# A helical minibinder against Chloroflexota DinB

The surface this binder covers on the damage-inducible protein DinB from Chloroflexota is mostly helical. It runs from hydrophobic side chains near the target's N-terminus, across a glutamate-rich stretch, to aromatic residues near the C-terminus. The 80-residue binder meets it mainly with helices 1 and 3.

Target sequence: MTKNAALSEFFRYNRWANLRLIEDCSRLSEAQLDLRANTASRSVRELFAHLVGSQLTFILRTKGRQHEGEGRVVDPWPGLPTIRELAAASSDELIAIAASLTDEESVDLPYEGKTYRYPRSFFLLHAFEHGMEHRTEIKVTLAQAGVETPDLDGWFYSEAAGFGREVG

Starting binder: MKSIYELIYEYMEKKQKKMSPSARKFAEKYIKQVLEIMEKGDNSLRSLFKVIQIRNRFNRLYVLSRLGLDDLIILDFRER

Computed backbone of the complex, before any changes:
């Protein structure tokens, strides 16, 4: 499998995991969306907003842009239907970026009067890793309140994506 | 340029330093598993799904550690 094919597949998983969790959570009450693991942590609502906001931020950074106001798309809270739409679109864009990535691509980002050069793959990795972190925290937060969520493991993804087949 | 697995390995190395001691002990196992896949140069779909599985388990350690839920770390990761 080529590097682009492997990277694209990580982002197809990311899209699947995002949508599977968001769609299951459409059944949650407003009180359940406000659940927190502890007083210092984000609520489920805030975690979903941050999940999408982070994807938008990293997409911009792969283009050499700093995020400004990307949180405004998800603040104030736009409701889970809008969150789902933004997650689908931004996840699709991450797949496209991963599929088109070349080994020699870097971007320059301004920060505090200086310019830093990063490979574009750095921001793709962080988008993937932050997605896993936020989905995990949502699942843990809900589990602490006795609310079950679907399995997002690679085994279930491999079946949903048609990589395995029954024999016998 | 670094492979995606090399980048994942480096990310995990940085993240484990932010974990509690109990979580870090389990995290070292998962970091070794990614390192083994990376060093073999195995780019199969099986390895990709294994890395996803490892990353999900590692992320659960990190999240539980950050939330101060170390008792759940001991329960969940002893039963693997």
């Amino acid at each position: 499998m080529t590097k682009n094919a492997a990277l694209s597949e990580f982002f197809r998983y990311n899209r699947w995991a995002n949508l599977r969790l968001i769609e299951d959570c459409s059944r949650l009450s407003e009180a359940q969306l406000d659940l927190r693991a502890n007083t210092a942590s984000r609520s489920v609502r805030e975690l979903f907003a941050h999940l999408v906001g982070s994807q938008l931020t990293f997409i911009l950074r792969t283009k050499g842009r700093q995020h400004e106001g990307e949180g405004r798309v998800v603040d104030p809270w736009p409701g889970l239907p809008t969150i789902r739409e933004l997650a689908a679109a931004s996840s699709d864009e991450l797949i496209a970026i991963a599929a088109s990535l070349t080994d020699e691509e870097s971007v320059d980002l301004p920060y505090e009067g200086k310019t830093y050069r990063y490979p574009r793959s750095f921001f793709l990795l962080h988008a993937f890793e932050h997605g896993m972190e936020h989905r995990t925290e949502i699942k843990v937060t809900l589990a602490q309140a006795g609310v079950e969520t679907p399995d997002l493991d690679g085994w279930f993804y491999s079946e949903a994506a048609g990589f395995g087949r029954e024999v016998g | 340029m670094k492979s995606i697995y090399e980048l994942i390995y480096e990310y995990m190395e940085k993240k484990q330093k932010k974990m509690s001691p109990s979580a870090r002990k389990f995290a070292e196992k998962y970091i070794k598993q990614v390192l083994e896949i990376m060093e073999k140069g195995d780019n199969s779909l099986r390895s990709l799904f294994k890395v996803i599985q490892i990353r999900n388990r590692f992320n659960r350690l990190y999240v539980l550690s950050r939330l101060g839920l170390d008792d759940l770390i001991i329960l969940d990761f002893r039963e693997r």

Every structure and binding effect described here is a computational prediction, not a measurement. Each variant is built on the running best and compared with it, and substitutions are always in the binder.

## Along helix 3

Leu48 to Asp with Arg66 to Asn is predicted to be very harmful, and the binder finds no reliable placement. Leu48 lay against target Met1, Ala6, Glu9 and Phe10, while Arg66 formed salt bridges with target Glu133 and Glu137. Putting a carboxylate in a largely hydrophobic site could be costly, as could removing the charge pairing.

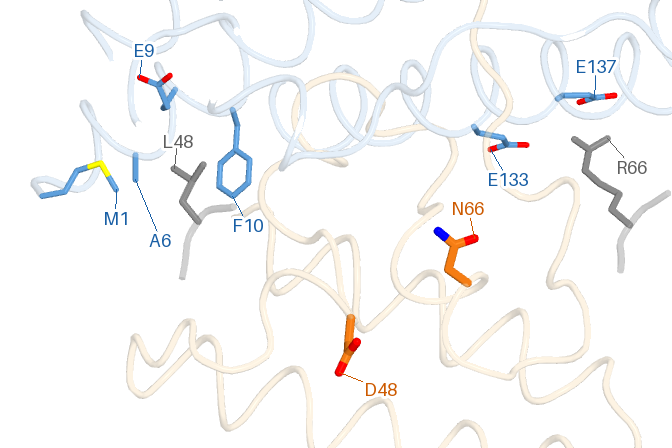
Leu48 to Asp and Arg66 to Asn, laid onto the earlier pose near target Phe10, Glu133 and Glu137, with old side chains gray, new ones orange and target residues blue. These views use one predicted model apiece and draw its polar contacts as dashes; the description keeps to bonds found in a majority of the models.

Leu48 to Ile with Asn59 to Met is predicted to be helpful, and becomes the running best. Ile48 keeps leucine's neighbors. Met59 gives up a hydrogen bond to the backbone of target Met132 but still rests against that residue and Glu133. Better nonpolar packing may explain the gain, which comes despite binder Lys15 losing its salt bridge to target Glu133.

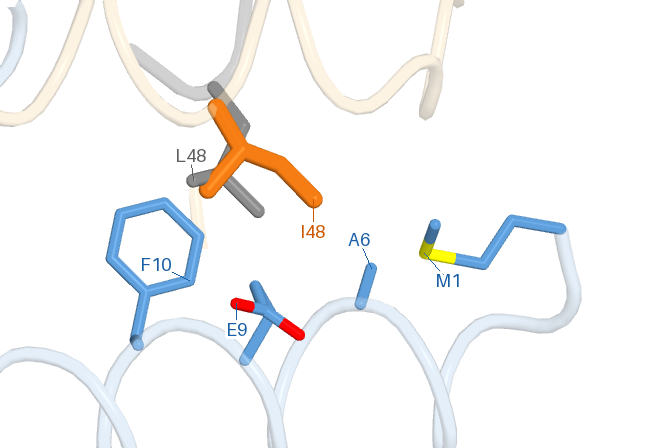
Leu48 to Ile beside target Met1, Ala6, Glu9 and Phe10.

For Ile48 to Met with Met59 to His, the predicted effect is very harmful. Met48 loses touch with target Met1 and Ala6, and binder Asn56 leaves target Met132. His59 adds a hydrogen bond to target Glu129, apparently too little to offset the lost packing.

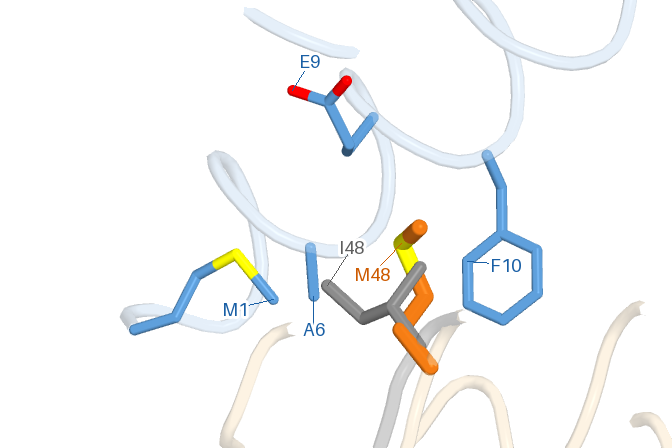
Ile48 to Met beside target Met1, Ala6, Glu9 and Phe10.

Leu45 to Ala with Arg60 to Gln is also predicted to be very harmful, leaving the pose uncertain. Leu45 spanned target Met1, Glu9 and Phe163, whereas Arg60 only grazed target Thr136 and Val140. Shortening the leucine is the more obvious suspect, though neither change is tested alone.

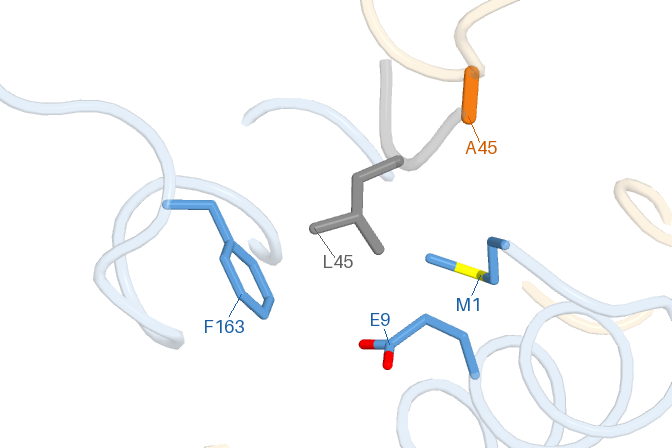
Leu45 to Ala, laid onto the earlier pose near target Met1, Glu9 and Phe163.

Combining Val51 to Ile with Val63 to Thr is predicted to do great harm. Val51 touched target Phe10, and Val63 sat against target Thr136, Glu137 and Val140. Neither replacement holds a consistent contact, and binder Arg66 loses its salt bridges. The contacts do not explain why such modest changes disrupt so much.

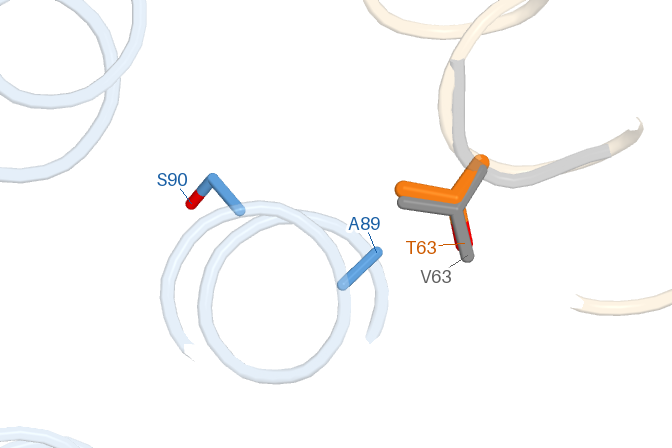
Val63 to Thr, with the old binder laid onto the new pose near target Ala89 and Ser90.

## The flanking helices and the middle of the interface

Ile8 to Leu with Leu72 to Val is predicted to be very harmful, and no dependable pose emerges. Ile8 leaned on target Phe10, while Leu72, in helix 4, only brushed target Gln144. Altered branching could disturb the interface or the binder's own fold.

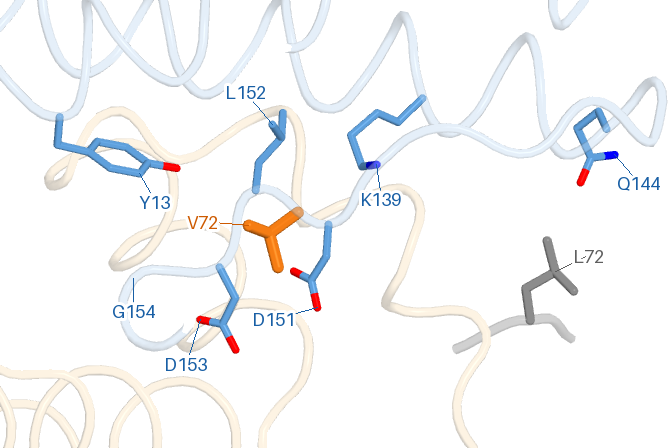
Leu72 to Val, laid onto the earlier pose near target Lys139, Gln144 and Asp151.

Met1 to Ser with Asn56 to Gln is predicted to be harmless, without improving on the running best. Ser1 gives up contacts with target Leu101, Asp103 and Ser121. Gln56 preserves the hydrogen bonds to target Tyr13 and the Leu152 backbone, and adds one to the Gly154 backbone. Either amide seems to suit this polar site.

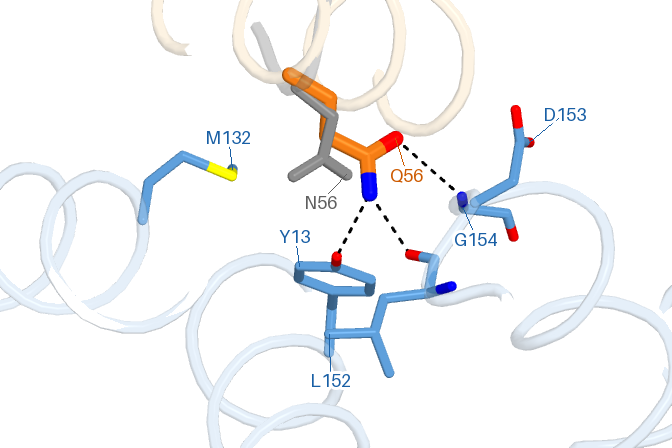
Asn56 to Gln beside target Tyr13, Met132, Leu152 and Gly154.

The prediction for Leu67 to Met with Leu72 to Val is very harmful. Leu67 touched target Ala37, but Met67 meets target Leu56, Lys63 and Glu93, suggesting that the binder has shifted. Val72 has no lasting contact. Both variants containing Val72 fare badly, which casts suspicion on it without isolating it.

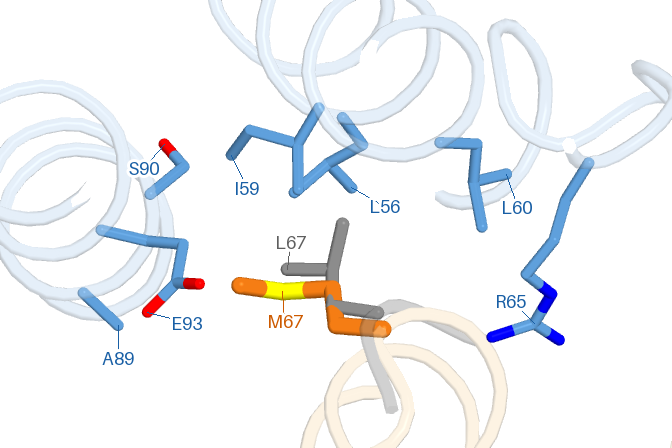
Leu67 to Met, with the old binder laid onto the new pose near target Leu56 and Glu93.

Leu7 to Phe with Phe49 to Pro is predicted to be neutral, and is not kept. Phe7 extends the contact with target Leu125 to His126. Pro49 trades target Tyr157 for Gly154 while retaining Ser158 and Phe163. Proline usually strains a helix, so the larger residue at position 7 may be masking a cost.

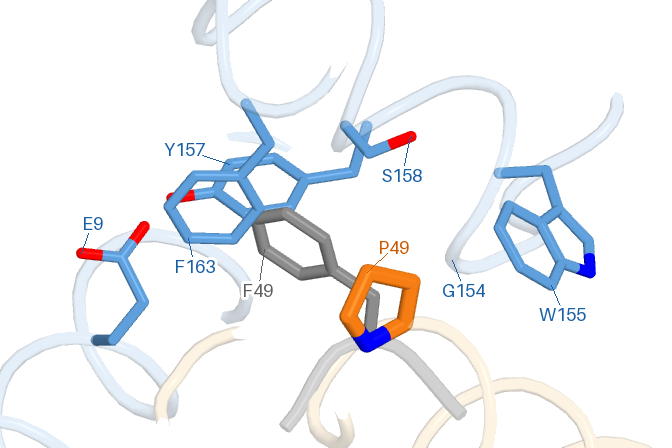
Phe49 to Pro beside target Gly154, Tyr157, Ser158 and Phe163.

Ile4 to Lys with Leu69 to Ile is predicted to be very harmful, with no well-defined complex. Ile4 nestled against target Leu7 and Phe10, a plausibly poor place for a charge. Leu69 lay against target Gln144, and its replacement may also contribute.

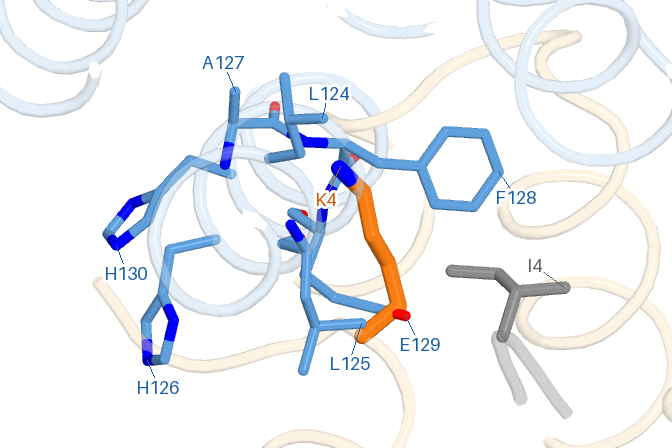
Ile4 to Lys, laid onto the earlier pose near target Leu125, Phe128 and Glu129.

Pairing Phe49 to Tyr with Met59 to Gln is predicted to be very harmful, and the binder's position becomes unclear. Phe49 met target Tyr157, Ser158 and Phe163, while Met59 covered target Met132 and Glu133. Both substitutions add polar groups, which may be costly to bury.

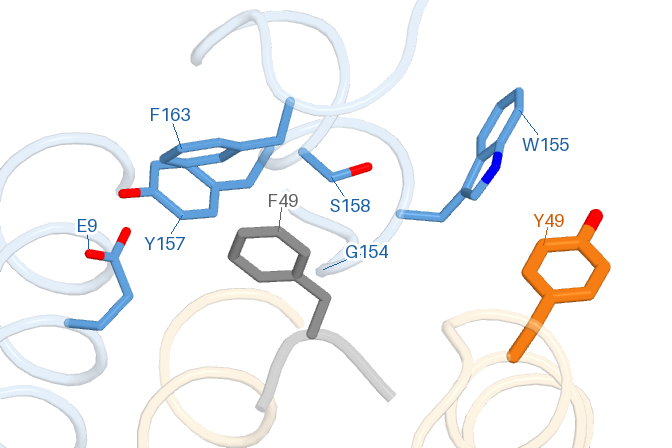
Phe49 to Tyr, laid onto the earlier pose near target Tyr157, Ser158 and Phe163.

## The acidic patch and its surroundings

Arg55 to Thr with Val63 to Asn is predicted to be harmless but no gain, so the running best stands. Thr55 keeps contact with target Met132 and loses the salt bridge to Glu129. Asn63 exchanges contacts with target Thr136 and Val140 for a hydrogen bond to the Glu133 backbone. Polarity at position 63 therefore seems insufficient to explain the earlier threonine result.

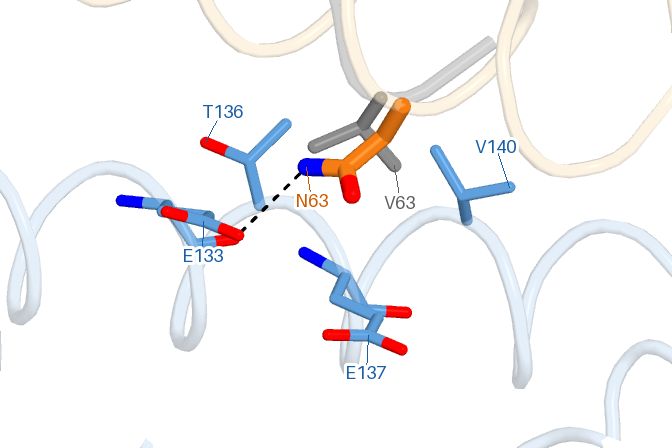
Val63 to Asn beside target Glu133, Thr136, Glu137 and Val140.

A very harmful effect is predicted for Ile4 to Tyr with Leu67 to Arg, which yields no trustworthy pose. Tyrosine may crowd the space Ile4 filled by target Leu7 and Phe10, and arginine brings a charge to where Leu67 met target Ala37. Either could be responsible.

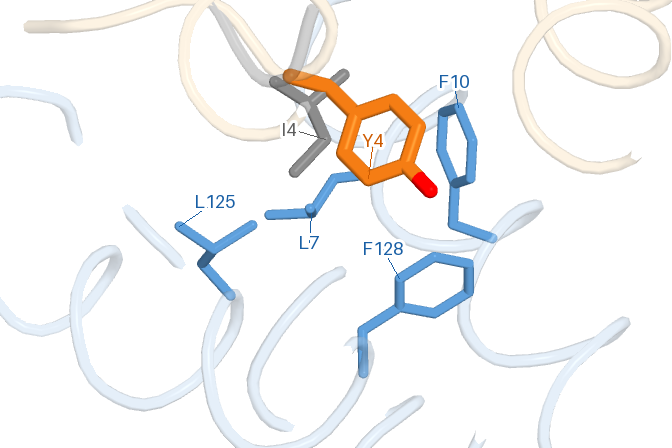
Ile4 to Tyr, laid onto the earlier pose near target Leu7, Phe10, Leu125 and Phe128.

Arg55 to Leu with Tyr62 to Lys is predicted to be helpful, and this variant takes over as the running best. Leu55 drops the salt bridge to target Glu129 and reaches Phe128 as well as Met132. Lys62 stays against target Glu133, as tyrosine did, and adds a salt bridge to it. Each seems well matched to its neighbors, but their contributions cannot be separated.

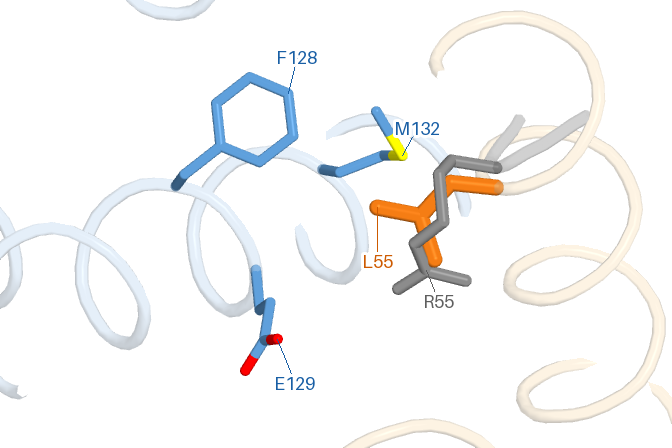
Arg55 to Leu beside target Phe128, Glu129 and Met132.

Gln53 to Ser with Leu75 to Tyr is predicted to make little difference, and is set aside. Ser53 retains the hydrogen bond to target Asp153 and adds one to the Gly154 backbone. Position 75 makes no persistent contact with either side chain.

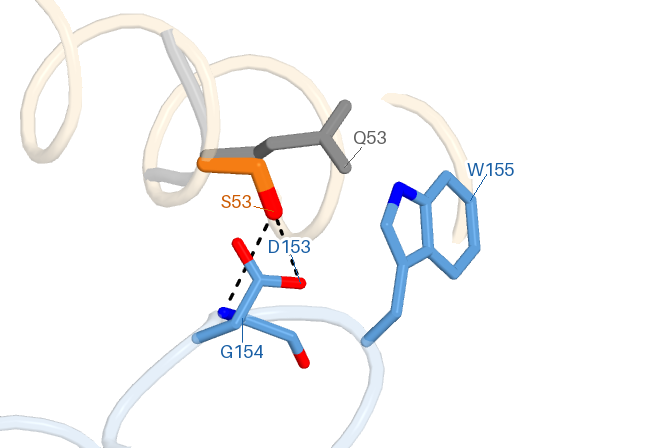
Gln53 to Ser beside target Asp153, Gly154 and Trp155.

## The binder's N-terminal end

Met1 to Ser with Asn43 to Gln is predicted to be harmless, and is not adopted. The backbone hydrogen bond to target Lys3 passes from binder residue 1 to Lys2, and Gln43 settles more closely against target Met1. Binder Tyr5 and Val51 lose contact with target Phe10, so gains and losses may cancel.

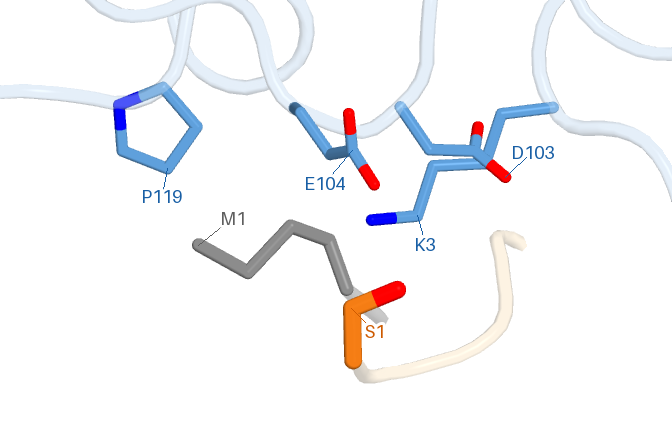
Met1 to Ser near target Lys3, Asp103 and Glu104.

Met1 to Ser with Ser3 to Asp is likewise predicted to be neutral, leaving the running best unchanged. Ser1 now hydrogen-bonds to target Lys3 and Asp103, while Asp3, replacing a serine with no regular partner, only skims target Lys3. This loop appears to accept several arrangements.

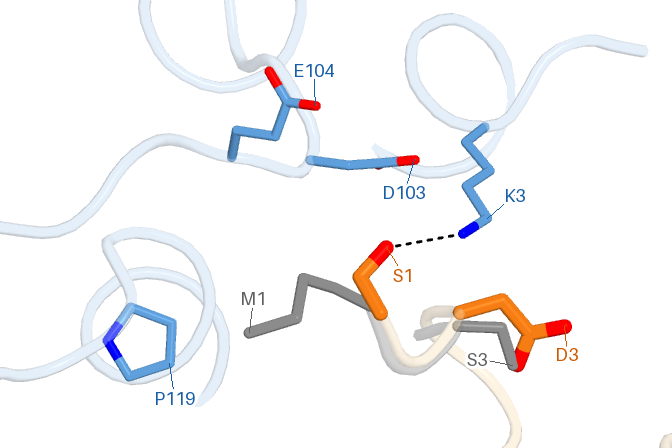
Met1 to Ser and Ser3 to Asp near target Lys3, Asp103 and Glu104.

Ile4 to Val with Leu55 to Ala is predicted to be harmless but no better, and is not carried forward. Val4 keeps target Leu7 and Phe10 and adds Ala6. Ala55 loses target Phe128 but retains Met132. Reaching Phe128 thus seems dispensable, unless valine compensates.

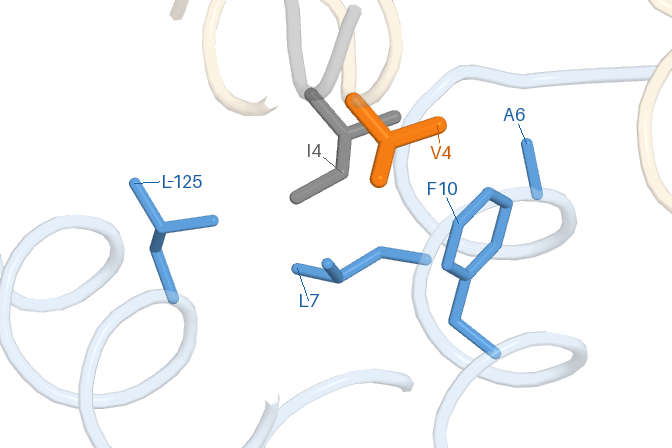
Ile4 to Val beside target Ala6, Leu7, Phe10 and Leu125.

## What the target wants

The best design overall carries Leu48 to Ile, Arg55 to Leu, Asn59 to Met and Tyr62 to Lys. It is predicted to bind better than the starting binder, with a confidently modelled interface.

Final binder: MKSIYELIYEYMEKKQKKMSPSARKFAEKYIKQVLEIMEKGDNSLRSIFKVIQILNRFMRLKVLSRLGLDDLIILDFRER

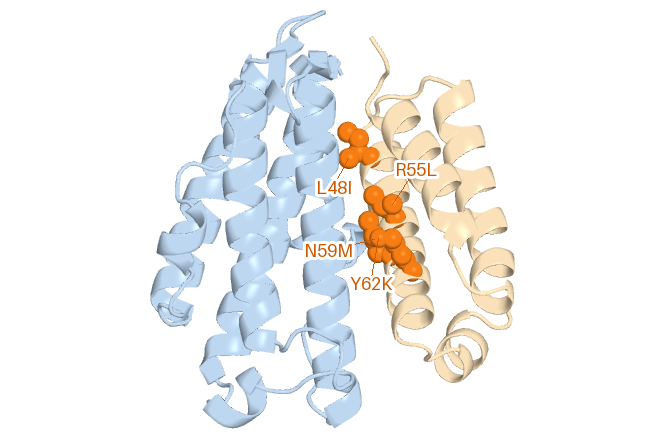
The final complex, with the target pale blue, the binder pale orange and side chains that differ from the start as orange spheres.

The predictions favor branched aliphatic side chains around target Phe10: Ile or Val at binder position 4, Ile8, Ile48, Val51 and Ile52, with Leu45 and Phe49 reaching target Phe163. Over target Met132 they favor Met59, while position 55 accepts leucine or smaller uncharged residues. Target Glu133 and Glu137 suit positive charge, supplied by binder Lys62 and Arg66. Target Tyr13 and the Leu152 to Gly154 stretch suit hydrogen-bonding residues, with Asn or Gln at binder position 56 and Gln or Ser at 53.

The predictions argue against charge at binder positions 4 and 48, a bulky ring at 4, shortening Leu45, His or Gln at 59, and replacing Leu67 or Leu72. Each warning comes from paired substitutions, so none is established for a single residue.